Nanobody mutations against Programmed cell death protein 5

Target, Programmed cell death protein 5: MADEELEALRRQRLAELQAKHGDPGDAAQQEAKHREAEMRNSILAQVLDQSARARLSNLALVKPEKTKAVENYLIQMARYGQLSEKVSEQGLIEILKKVSQQTEKTTTVKFNRRKVMDSDEDDDY

Starting nanobody binder, numbered sequentially along the chain: QVQLVESGGALVQPGGSLRLSCAASGFHVSYWAMRWYRQAPGKEREWVAGMRPDDDYTSYEDSVKGRFTISRDDARNTVYLQMNSLKPEDTAVYYCNVKILRDYWGQGTQVTVSS

Structure prediction before any mutation:
């Protein structure tokens, strides 16, 4: 009689069940991902006109990394009050050119220099 | 529809404290940078304090650093300005602000610091 064999079997079964069901940390991560996605979609809906949003959706099918970089740029600009009108399809094309030249860096530095700045004065940097 | 409603302005003595509130509707205060401005009689509106949307980082105009604190209650969708060690030069109408393509302002709340 091997109590050790039974214990090993129980450990293996427990590991299999944890792998199938995931752990509580995975459920929290999934909810955080949903909340971030909801935030991102809410912001993009506020700052893109209909044609720009359609173009970005089409681009996501072909170039998902470039699309993500453009979305990050737009969301960052929007949340800090750096956009003054909805981005049109033509405005999106201009942003796409900028993002193609750089992957995702420059705008974050400008936003962080004074942290939360008066929205009207950012252009001097 | 985006709305901001400020409250809490009062007449206080020098050295006193006040807390201003900005109740927001039509957007989540945690998604967008939130700011306080003030305008004294005969002066331009000036930025006072701001709060970043992501990490709650705050910044302040030099003359109020160490005396004023901006904070946020996401459950109530409300932004606060705690004002301590008030001086007569803090007398102004205080405005809450968010920029979502355009600037949105509340009606303002009057703070008067006088003996």
């Amino acid at each position: 009689m091997a109590d050790e064999e039974l214990e090993a079997l129980r450990r293996q079964r427990l590991a299999e069940l944890q792998a199938k069901h995931g752990d509580p940390g995975d459920a929290a991560q999934q909810e955080a991902k949903h909340r971030e996605a909801e935030m991102r979609n809410s912001i993009l809906a506020q700052v893109l006109d209909q044609s720009a949003r359609a173009r970005l959706s089409n681009l996501a099918l072909v170039k998902p990394e470039k699309t993500k970089a453009v979305e990050n740029y737009l969301i960052q600009m929007a949340r800090y009050g750096q956009l003054s009108e909805k981005v049109s399809e033509q405005g999106l094309i201009e942003i796409l050119k900028k993002v193609s030249q750089q992957t995702e860096k420059t705008t974050t530095v400008k936003f962080n220099r004074r942290k939360v700045m008066d929205s009207d004065e950012d252009d001097d940097y | 529809q985006v709305q901001l409603v400020e409250s809490g302005g009062a007449l206080v003595q020098p050295g006193g404290s006040l807390r201003l509130s900005c109740a927001a509707s039509g957007f989540h205060v945690s998604y967008w940078a939130m700011r306080w401005y003030r305008q004294a009689p005969g002066k331009e509106r000036e930025w006072v304090a701001g709060m970043r949307p992501d990490d709650d980082y705050t910044s302040y105009e030099d003359s109020v650093k160490g005396r004023f604190t901006i904070s946020r209650d996401d459950a109530r969708n409300t932004v606060y300005l705690q004002m301590n060690s008030l001086k007569p030069e803090d007398t102004a109408v205080y405005y809450c602000n968010v920029k979502i393509l355009r600037d949105y302002w509340g009606q303002g709340t009057q703070v008067t610091v006088s003996s």

All structures and binding effects described here are computed predictions, not measurements.

1. In which direction, if any, does A33L move binding to the target? Prediction: Upward; binding improves. The binder's A33, in CDR1, makes a backbone-to-backbone hydrogen bond with target R79. Leucine keeps it and also reaches target V116 and M117. Covering these nonpolar side chains probably outweighs the loss of a hydrogen bond from binder R35 to the backbone of target Y80. This mutant becomes the baseline.

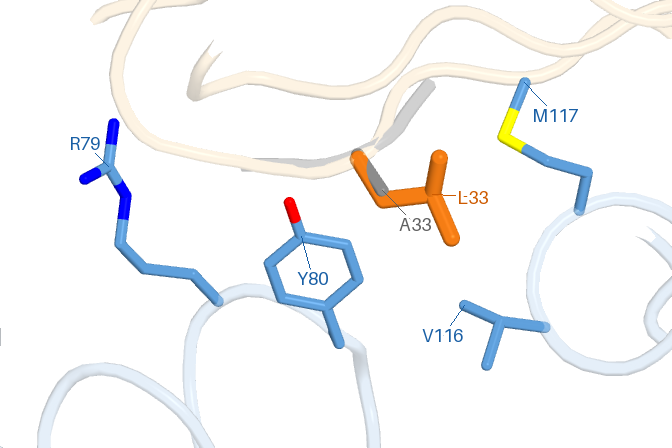
A33L, with the old side chain in gray, the new one in orange, and target R79, Y80, V116 and M117 in blue. Only one of the repeated predictions is pictured each time, with dashes for its possible hydrogen bonds; the description keeps to bonds found in a majority of the models.

2. Is L101A a gain, a loss or neutral for binding? Prediction: A large loss. In CDR3, L101 lies against target V47 and the loop from L83 to K86. Alanine keeps V47 and K86 and adds a backbone hydrogen bond with E85, but gives up L83 and S84. Binder K99 also loses its hydrogen bond to target G81. In this baseline, leucine's bulk seems to help seat CDR3.

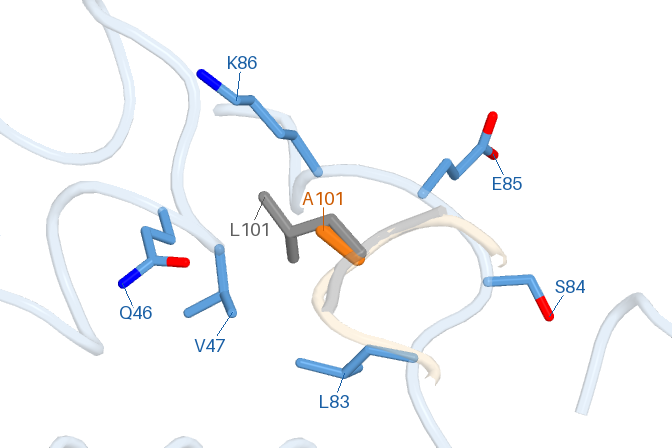
L101A near target V47 and L83 to K86, with the old binder laid onto the new pose.

3. Would L101A with D103N make a stronger or a weaker candidate for binding? Prediction: Much weaker, it seems. The binder's A101 now touches target Q46 and V47 but leaves the L83 to K86 loop. Nearby in CDR3, D103 has no stable partner in the baseline, and the uncharged asparagine only grazes target Y125. The second mutation evidently does not rescue the first.

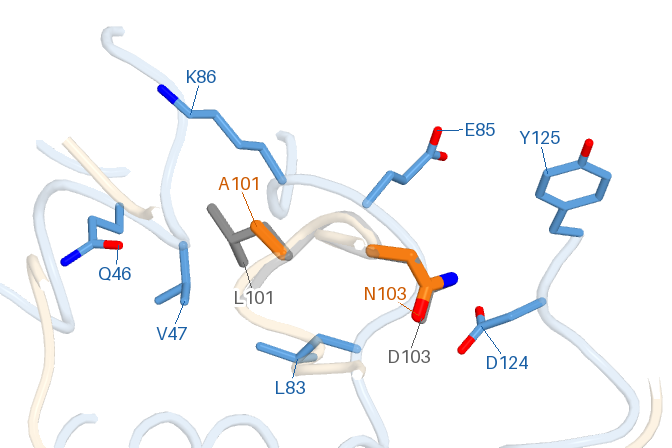
L101A and D103N near target Q46, V47, K86 and Y125, with the old binder laid onto the new pose.

4. Do Y31L and Y57S together impair binding? Prediction: Yes, binding is impaired. In CDR1, leucine keeps Y31's contacts with target M39 and I43 and its backbone hydrogen bond to R79, but misses S42. In CDR2, serine gives up Y57's contact with target R113. Binder W47 also disengages from target M117. Losing aromatic surface may be the cost, though neither mutation can be blamed alone.

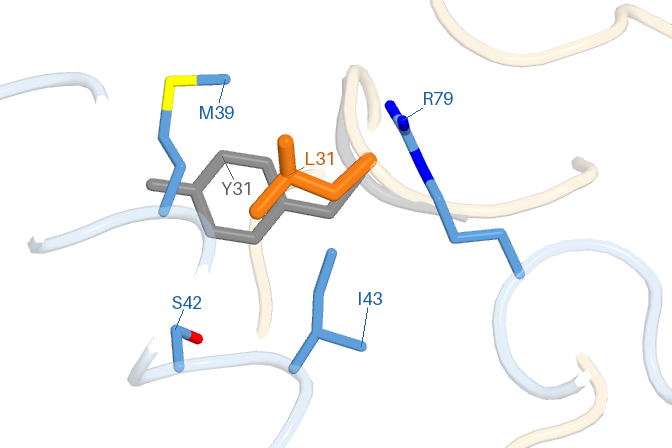
Y31L near target M39, S42, I43 and R79, with the old binder laid onto the new pose.

5. Does Y31L with L101G compromise binding? Prediction: Yes, severely. This mutant cannot be placed reliably on the target, so its contacts are unknown. It removes both the ring that meets target M39, S42 and I43 and the leucine that spans target V47 and L83 to K86, which may loosen CDR1 and CDR3 at once.

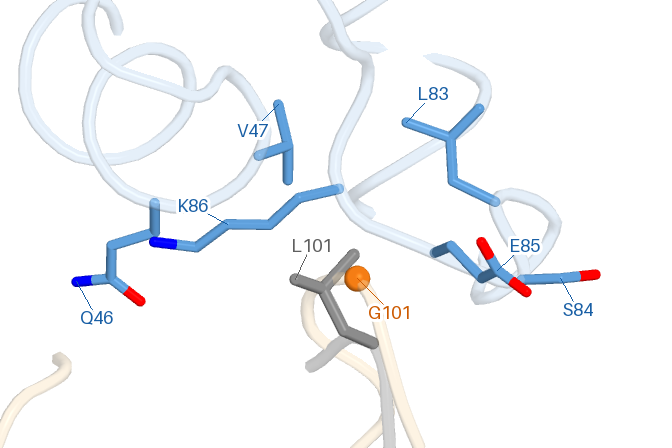
L101G with target Q46, V47 and L83 to K86.

6. Which way, if any, does binding move with R35N and K99F? Prediction: Sharply downward; binding deteriorates. In the baseline, R35 of CDR1 only brushes target V116, M117 and S119, while K99 of CDR3 hydrogen-bonds to the backbone of target G81. Phenylalanine's side chain cannot donate that bond, and asparagine lacks arginine's reach and charge. No dependable model of the complex emerges, so the cause remains uncertain.

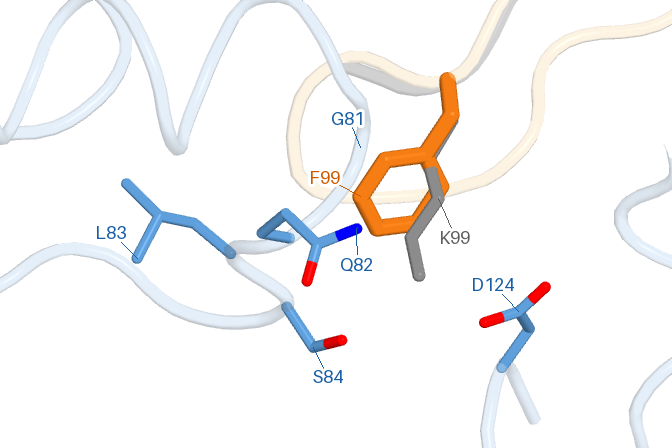
K99F near target G81, Q82, L83 and S84, with the mutant laid onto the earlier design's pose.

7. Does L101G alone count as a gain, a loss or neutral? Prediction: A loss. With no side chain, glycine only skims the patch around target V47 and S84 to K86 that leucine covers, and it may make CDR3 more flexible. Binder W47 also loses contact with target D118. The contacts do not explain why glycine costs less than alanine.

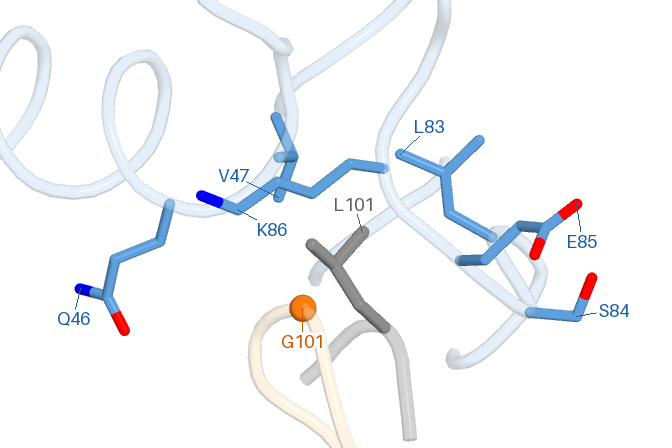
L101G beside target Q46, V47 and L83 to K86.

8. Would S59N give a stronger or a weaker binder? Prediction: Neither; it seems equivalent. Serine and asparagine, both small and polar, rest against target M117 from this CDR2 position. Binder Y57 loses its contact with target R113 at no apparent cost. The baseline keeps S59.

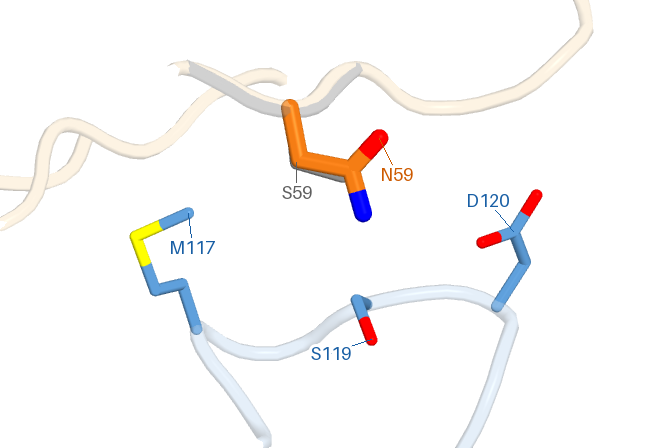
S59N near target M117, S119 and D120, with the old binder laid onto the new pose.

9. Does L101S impair binding? Prediction: Yes, greatly. Serine retains target V47 and forms a backbone hydrogen bond with E85, but leucine's packing along L83 to K86 disappears and the binder shifts on the target. As with alanine and glycine, a small residue appears unable to replace leucine's nonpolar surface in this baseline.

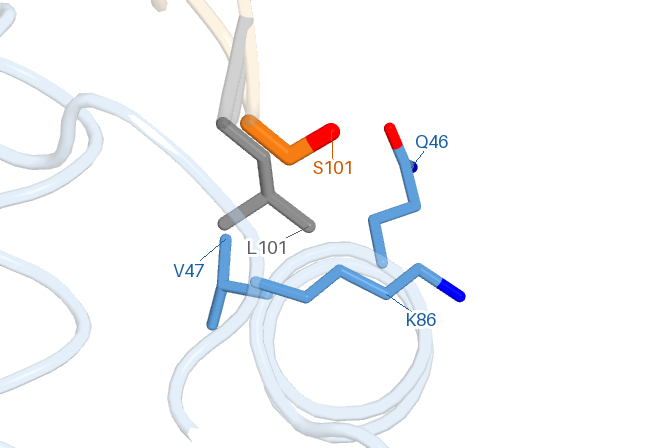
L101S near target Q46, V47 and K86, with the old binder laid onto the new pose.

10. Does W32Y compromise binding? Prediction: It doesn't; it strengthens it. In CDR1, W32 sits against target I43, Q46, A78 and R79, all in helices. Tyrosine keeps all but Q46, and binder Y57 parts from target R113. The smaller ring may fit more comfortably between the helices, but no new contact explains the gain. W32Y joins A33L in the baseline.

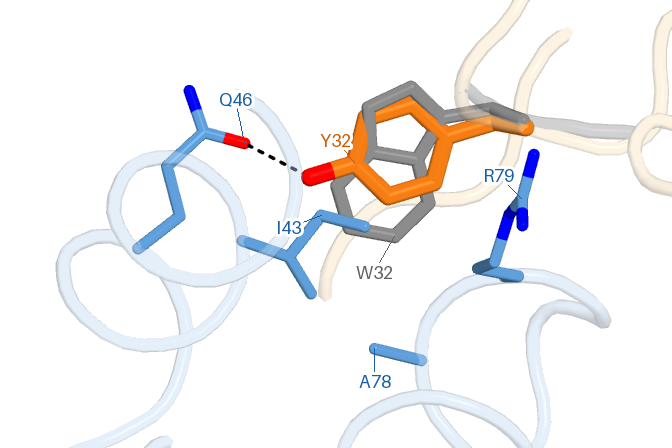
W32Y near target I43, Q46, A78 and R79, with the old binder laid onto the new pose.

11. In which direction, if any, does D55S shift binding? Prediction: No directional change. Neither aspartate nor serine holds a lasting target contact at this CDR2 position, which probably explains why the charge matters little. Binder K99 loses its hydrogen bond to target G81 without an evident penalty. The baseline keeps D55.

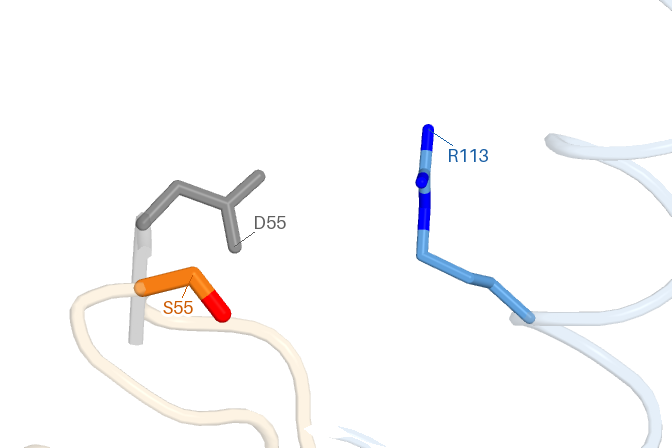
D55S with target R113.

12. Is R52E with L101A a gain, a loss or neutral? Prediction: A gain. In CDR2, R52 leans on target Y80. Glutamate keeps that contact, adds target M117 and R113, and forms a salt bridge with R113. In CDR3, alanine loses target L83 but holds V47, E85 and K86, with a backbone hydrogen bond to E85. Binder Y57 also regains target R113. Since L101A alone hurts an earlier baseline, placing an opposite charge beside R113 is a plausible source of the gain, but R52E is not tested alone and the baseline now also contains Y32. Both mutations are carried forward.

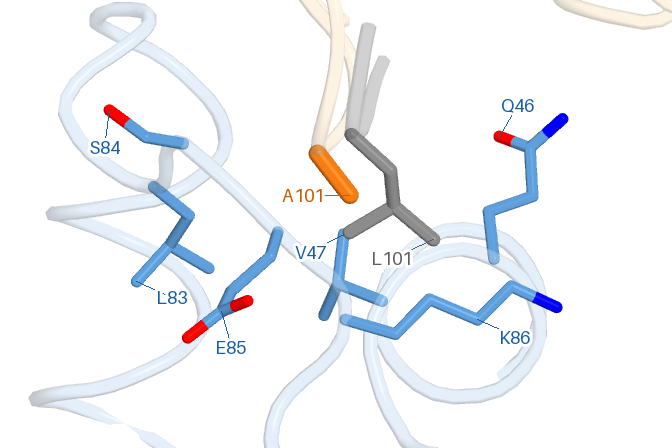
L101A with target Q46, V47 and L83 to K86.

13. Would Y57W be a stronger or a weaker candidate? Prediction: Neither; it seems equivalent. Either ring in CDR2 lies against target R113, as aromatic rings often do with arginine, and the larger one finds no further partner. Binder K99 and A101 lose packing with target S84 and V47, respectively. The baseline keeps Y57.

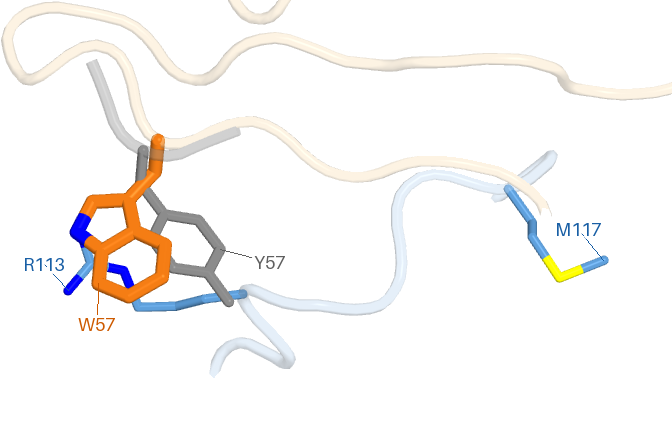
Y57W with target R113 and M117.

14. Do S30L and S59R together impair binding? Prediction: No; binding is left intact. Position 30 in CDR1 bonds to target R79 through its backbone, which leucine can do equally well. Arginine in CDR2 loses S59's contact with target M117, the binder shifts, and its L33 leaves target V116 and M117. The contacts do not show why this costs so little. Neither mutation is kept.

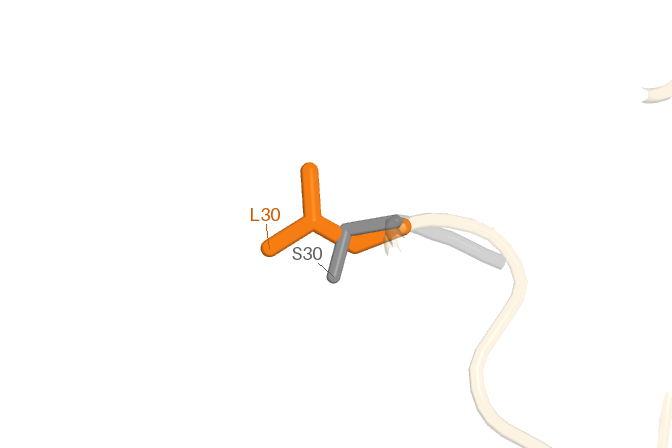
S30L, with no target residue close enough to be drawn.

15. Does Y32R compromise binding? Prediction: Yes, severely. In the current baseline, Y32 nestles against target I43, A78 and R79 and hydrogen-bonds to Q46. The mutant has no trustworthy bound arrangement to inspect, but a flexible, positive side chain is likely a poor match for a partly nonpolar site beside target R79.

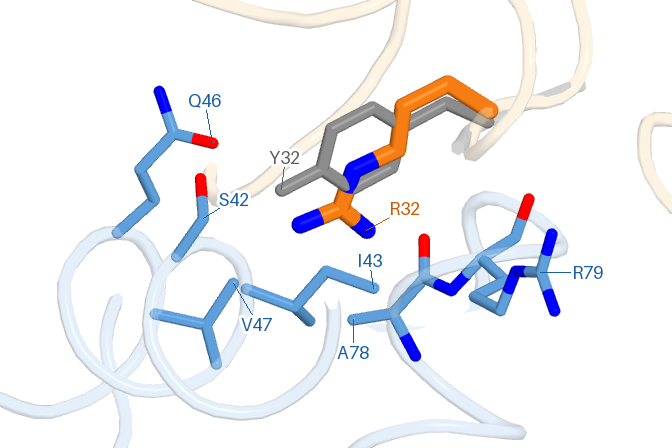
Y32R near target I43, Q46, A78 and R79, with the mutant laid onto the earlier design's pose.

16. Which way, if any, does K99H move binding? Prediction: Neither up nor down. The binder's K99 now touches target G81, hydrogen-bonds to S84 and forms a salt bridge with E121. Histidine keeps G81 and bonds to the backbone of target L83 instead. That bond may offset the lost interactions, which include those of binder R35 and W47 with the backbone of target V116 and M117. The baseline keeps K99.

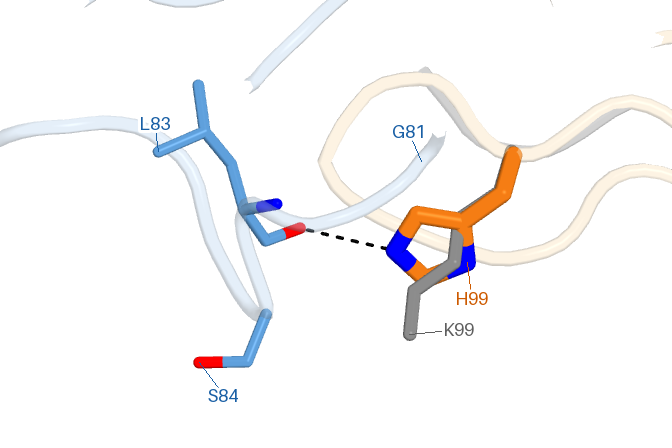
K99H near target G81, L83 and S84, with the old binder laid onto the new pose.

17. Does R35K with R102G count as a gain, a loss or neutral? Prediction: Neutral. Lysine preserves R35's positive charge and its hydrogen bond to the backbone of target V116, though not its contact with M117. In CDR3, R102 hardly meets target L83 and S84, whereas glycine makes backbone hydrogen bonds with both. Binder A101 loses its bond to target E85, so gains and losses may cancel. The baseline is unchanged.

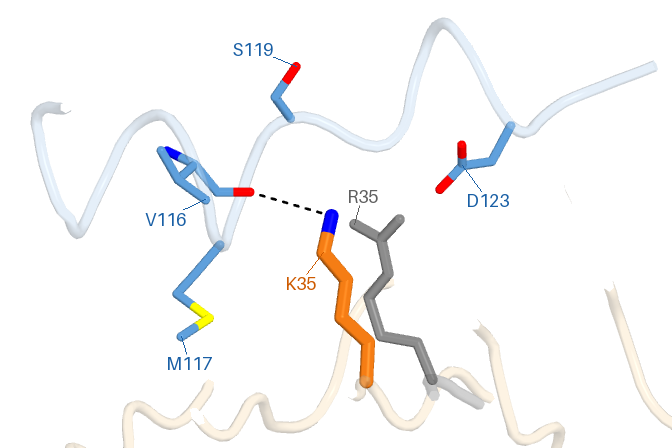
R35K with target V116, M117, S119 and D123.

18. Would Y32V make a stronger or a weaker binder? Prediction: Much weaker, it seems. Valine touches only target R79, losing I43, A78 and the hydrogen bond to Q46. Elsewhere in CDR1, S30 loses its bond to target R79, while H28 and Y31 pick up target M39 and E36. Nonpolar character alone appears insufficient here without the reach of an aromatic ring.

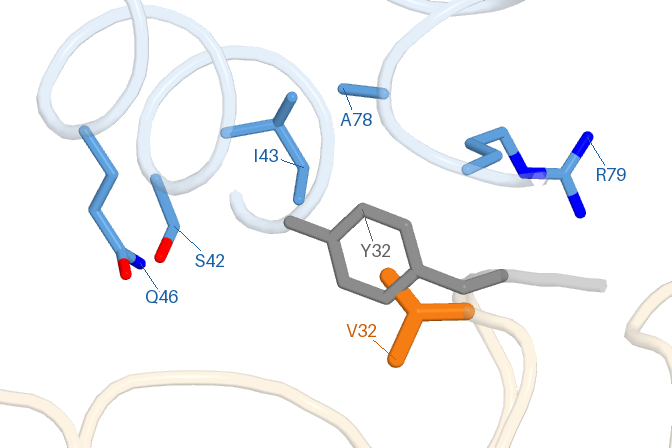
Y32V with target S42, I43, Q46, A78 and R79.

19. Does Y57F impair binding? Prediction: No; binding stays about the same. Without the hydroxyl, this CDR2 ring no longer rests consistently on target R113, and binder K99 loses packing with target S84. As with Y57W, the exact ring seems to matter little. The baseline keeps Y57.

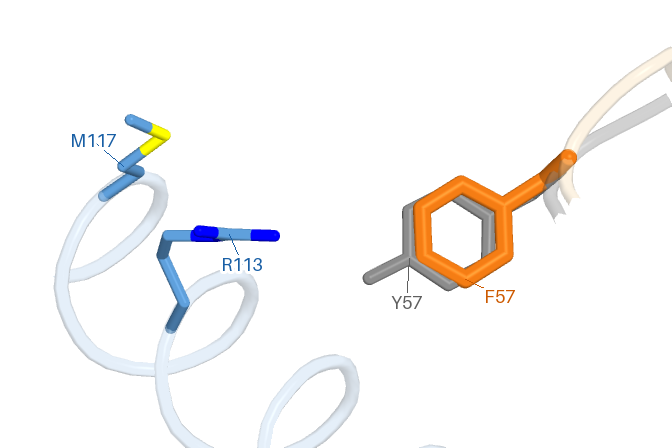
Y57F with target R113 and M117.

The best design carries W32Y, A33L, R52E and L101A, and is predicted to bind far better than the starting nanobody: QVQLVESGGALVQPGGSLRLSCAASGFHVSYYLMRWYRQAPGKEREWVAGMEPDDDYTSYEDSVKGRFTISRDDARNTVYLQMNSLKPEDTAVYYCNVKIARDYWGQGTQVTVSS

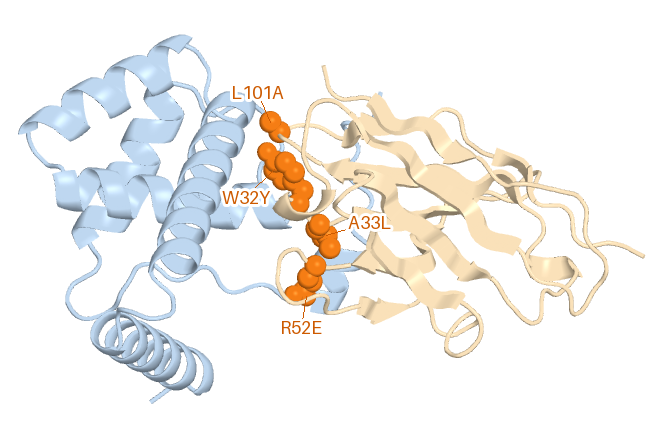
The whole final complex, with the target in pale blue, the binder in pale orange and the side chains that differ from the start as orange spheres.

What does this target want from a binder? The predictions favor a CDR1 anchored to target R79 by backbone hydrogen bonds from positions 30, 31 and 33, supported by a salt bridge from binder D54. Binder position 32 does best with an aromatic ring against target I43 and A78, tyrosine ahead of tryptophan, and position 33 with a nonpolar side chain such as leucine that reaches target V116 and M117. The favored design also sets an acidic E52 against target R113, although that benefit is seen only together with L101A.

Binder positions 55 and 59 look tolerant, as does the choice of ring at 57. The accepted residues at 35 and 99 can hydrogen-bond to the target: arginine or lysine at 35, and lysine or histidine at 99. The predictions argue against arginine or valine at 32, against R35N with K99F, and against Y31L with Y57S or L101G. They also disfavor shrinking L101 on its own, since alanine there fares well only in designs that also carry E52 and Y32.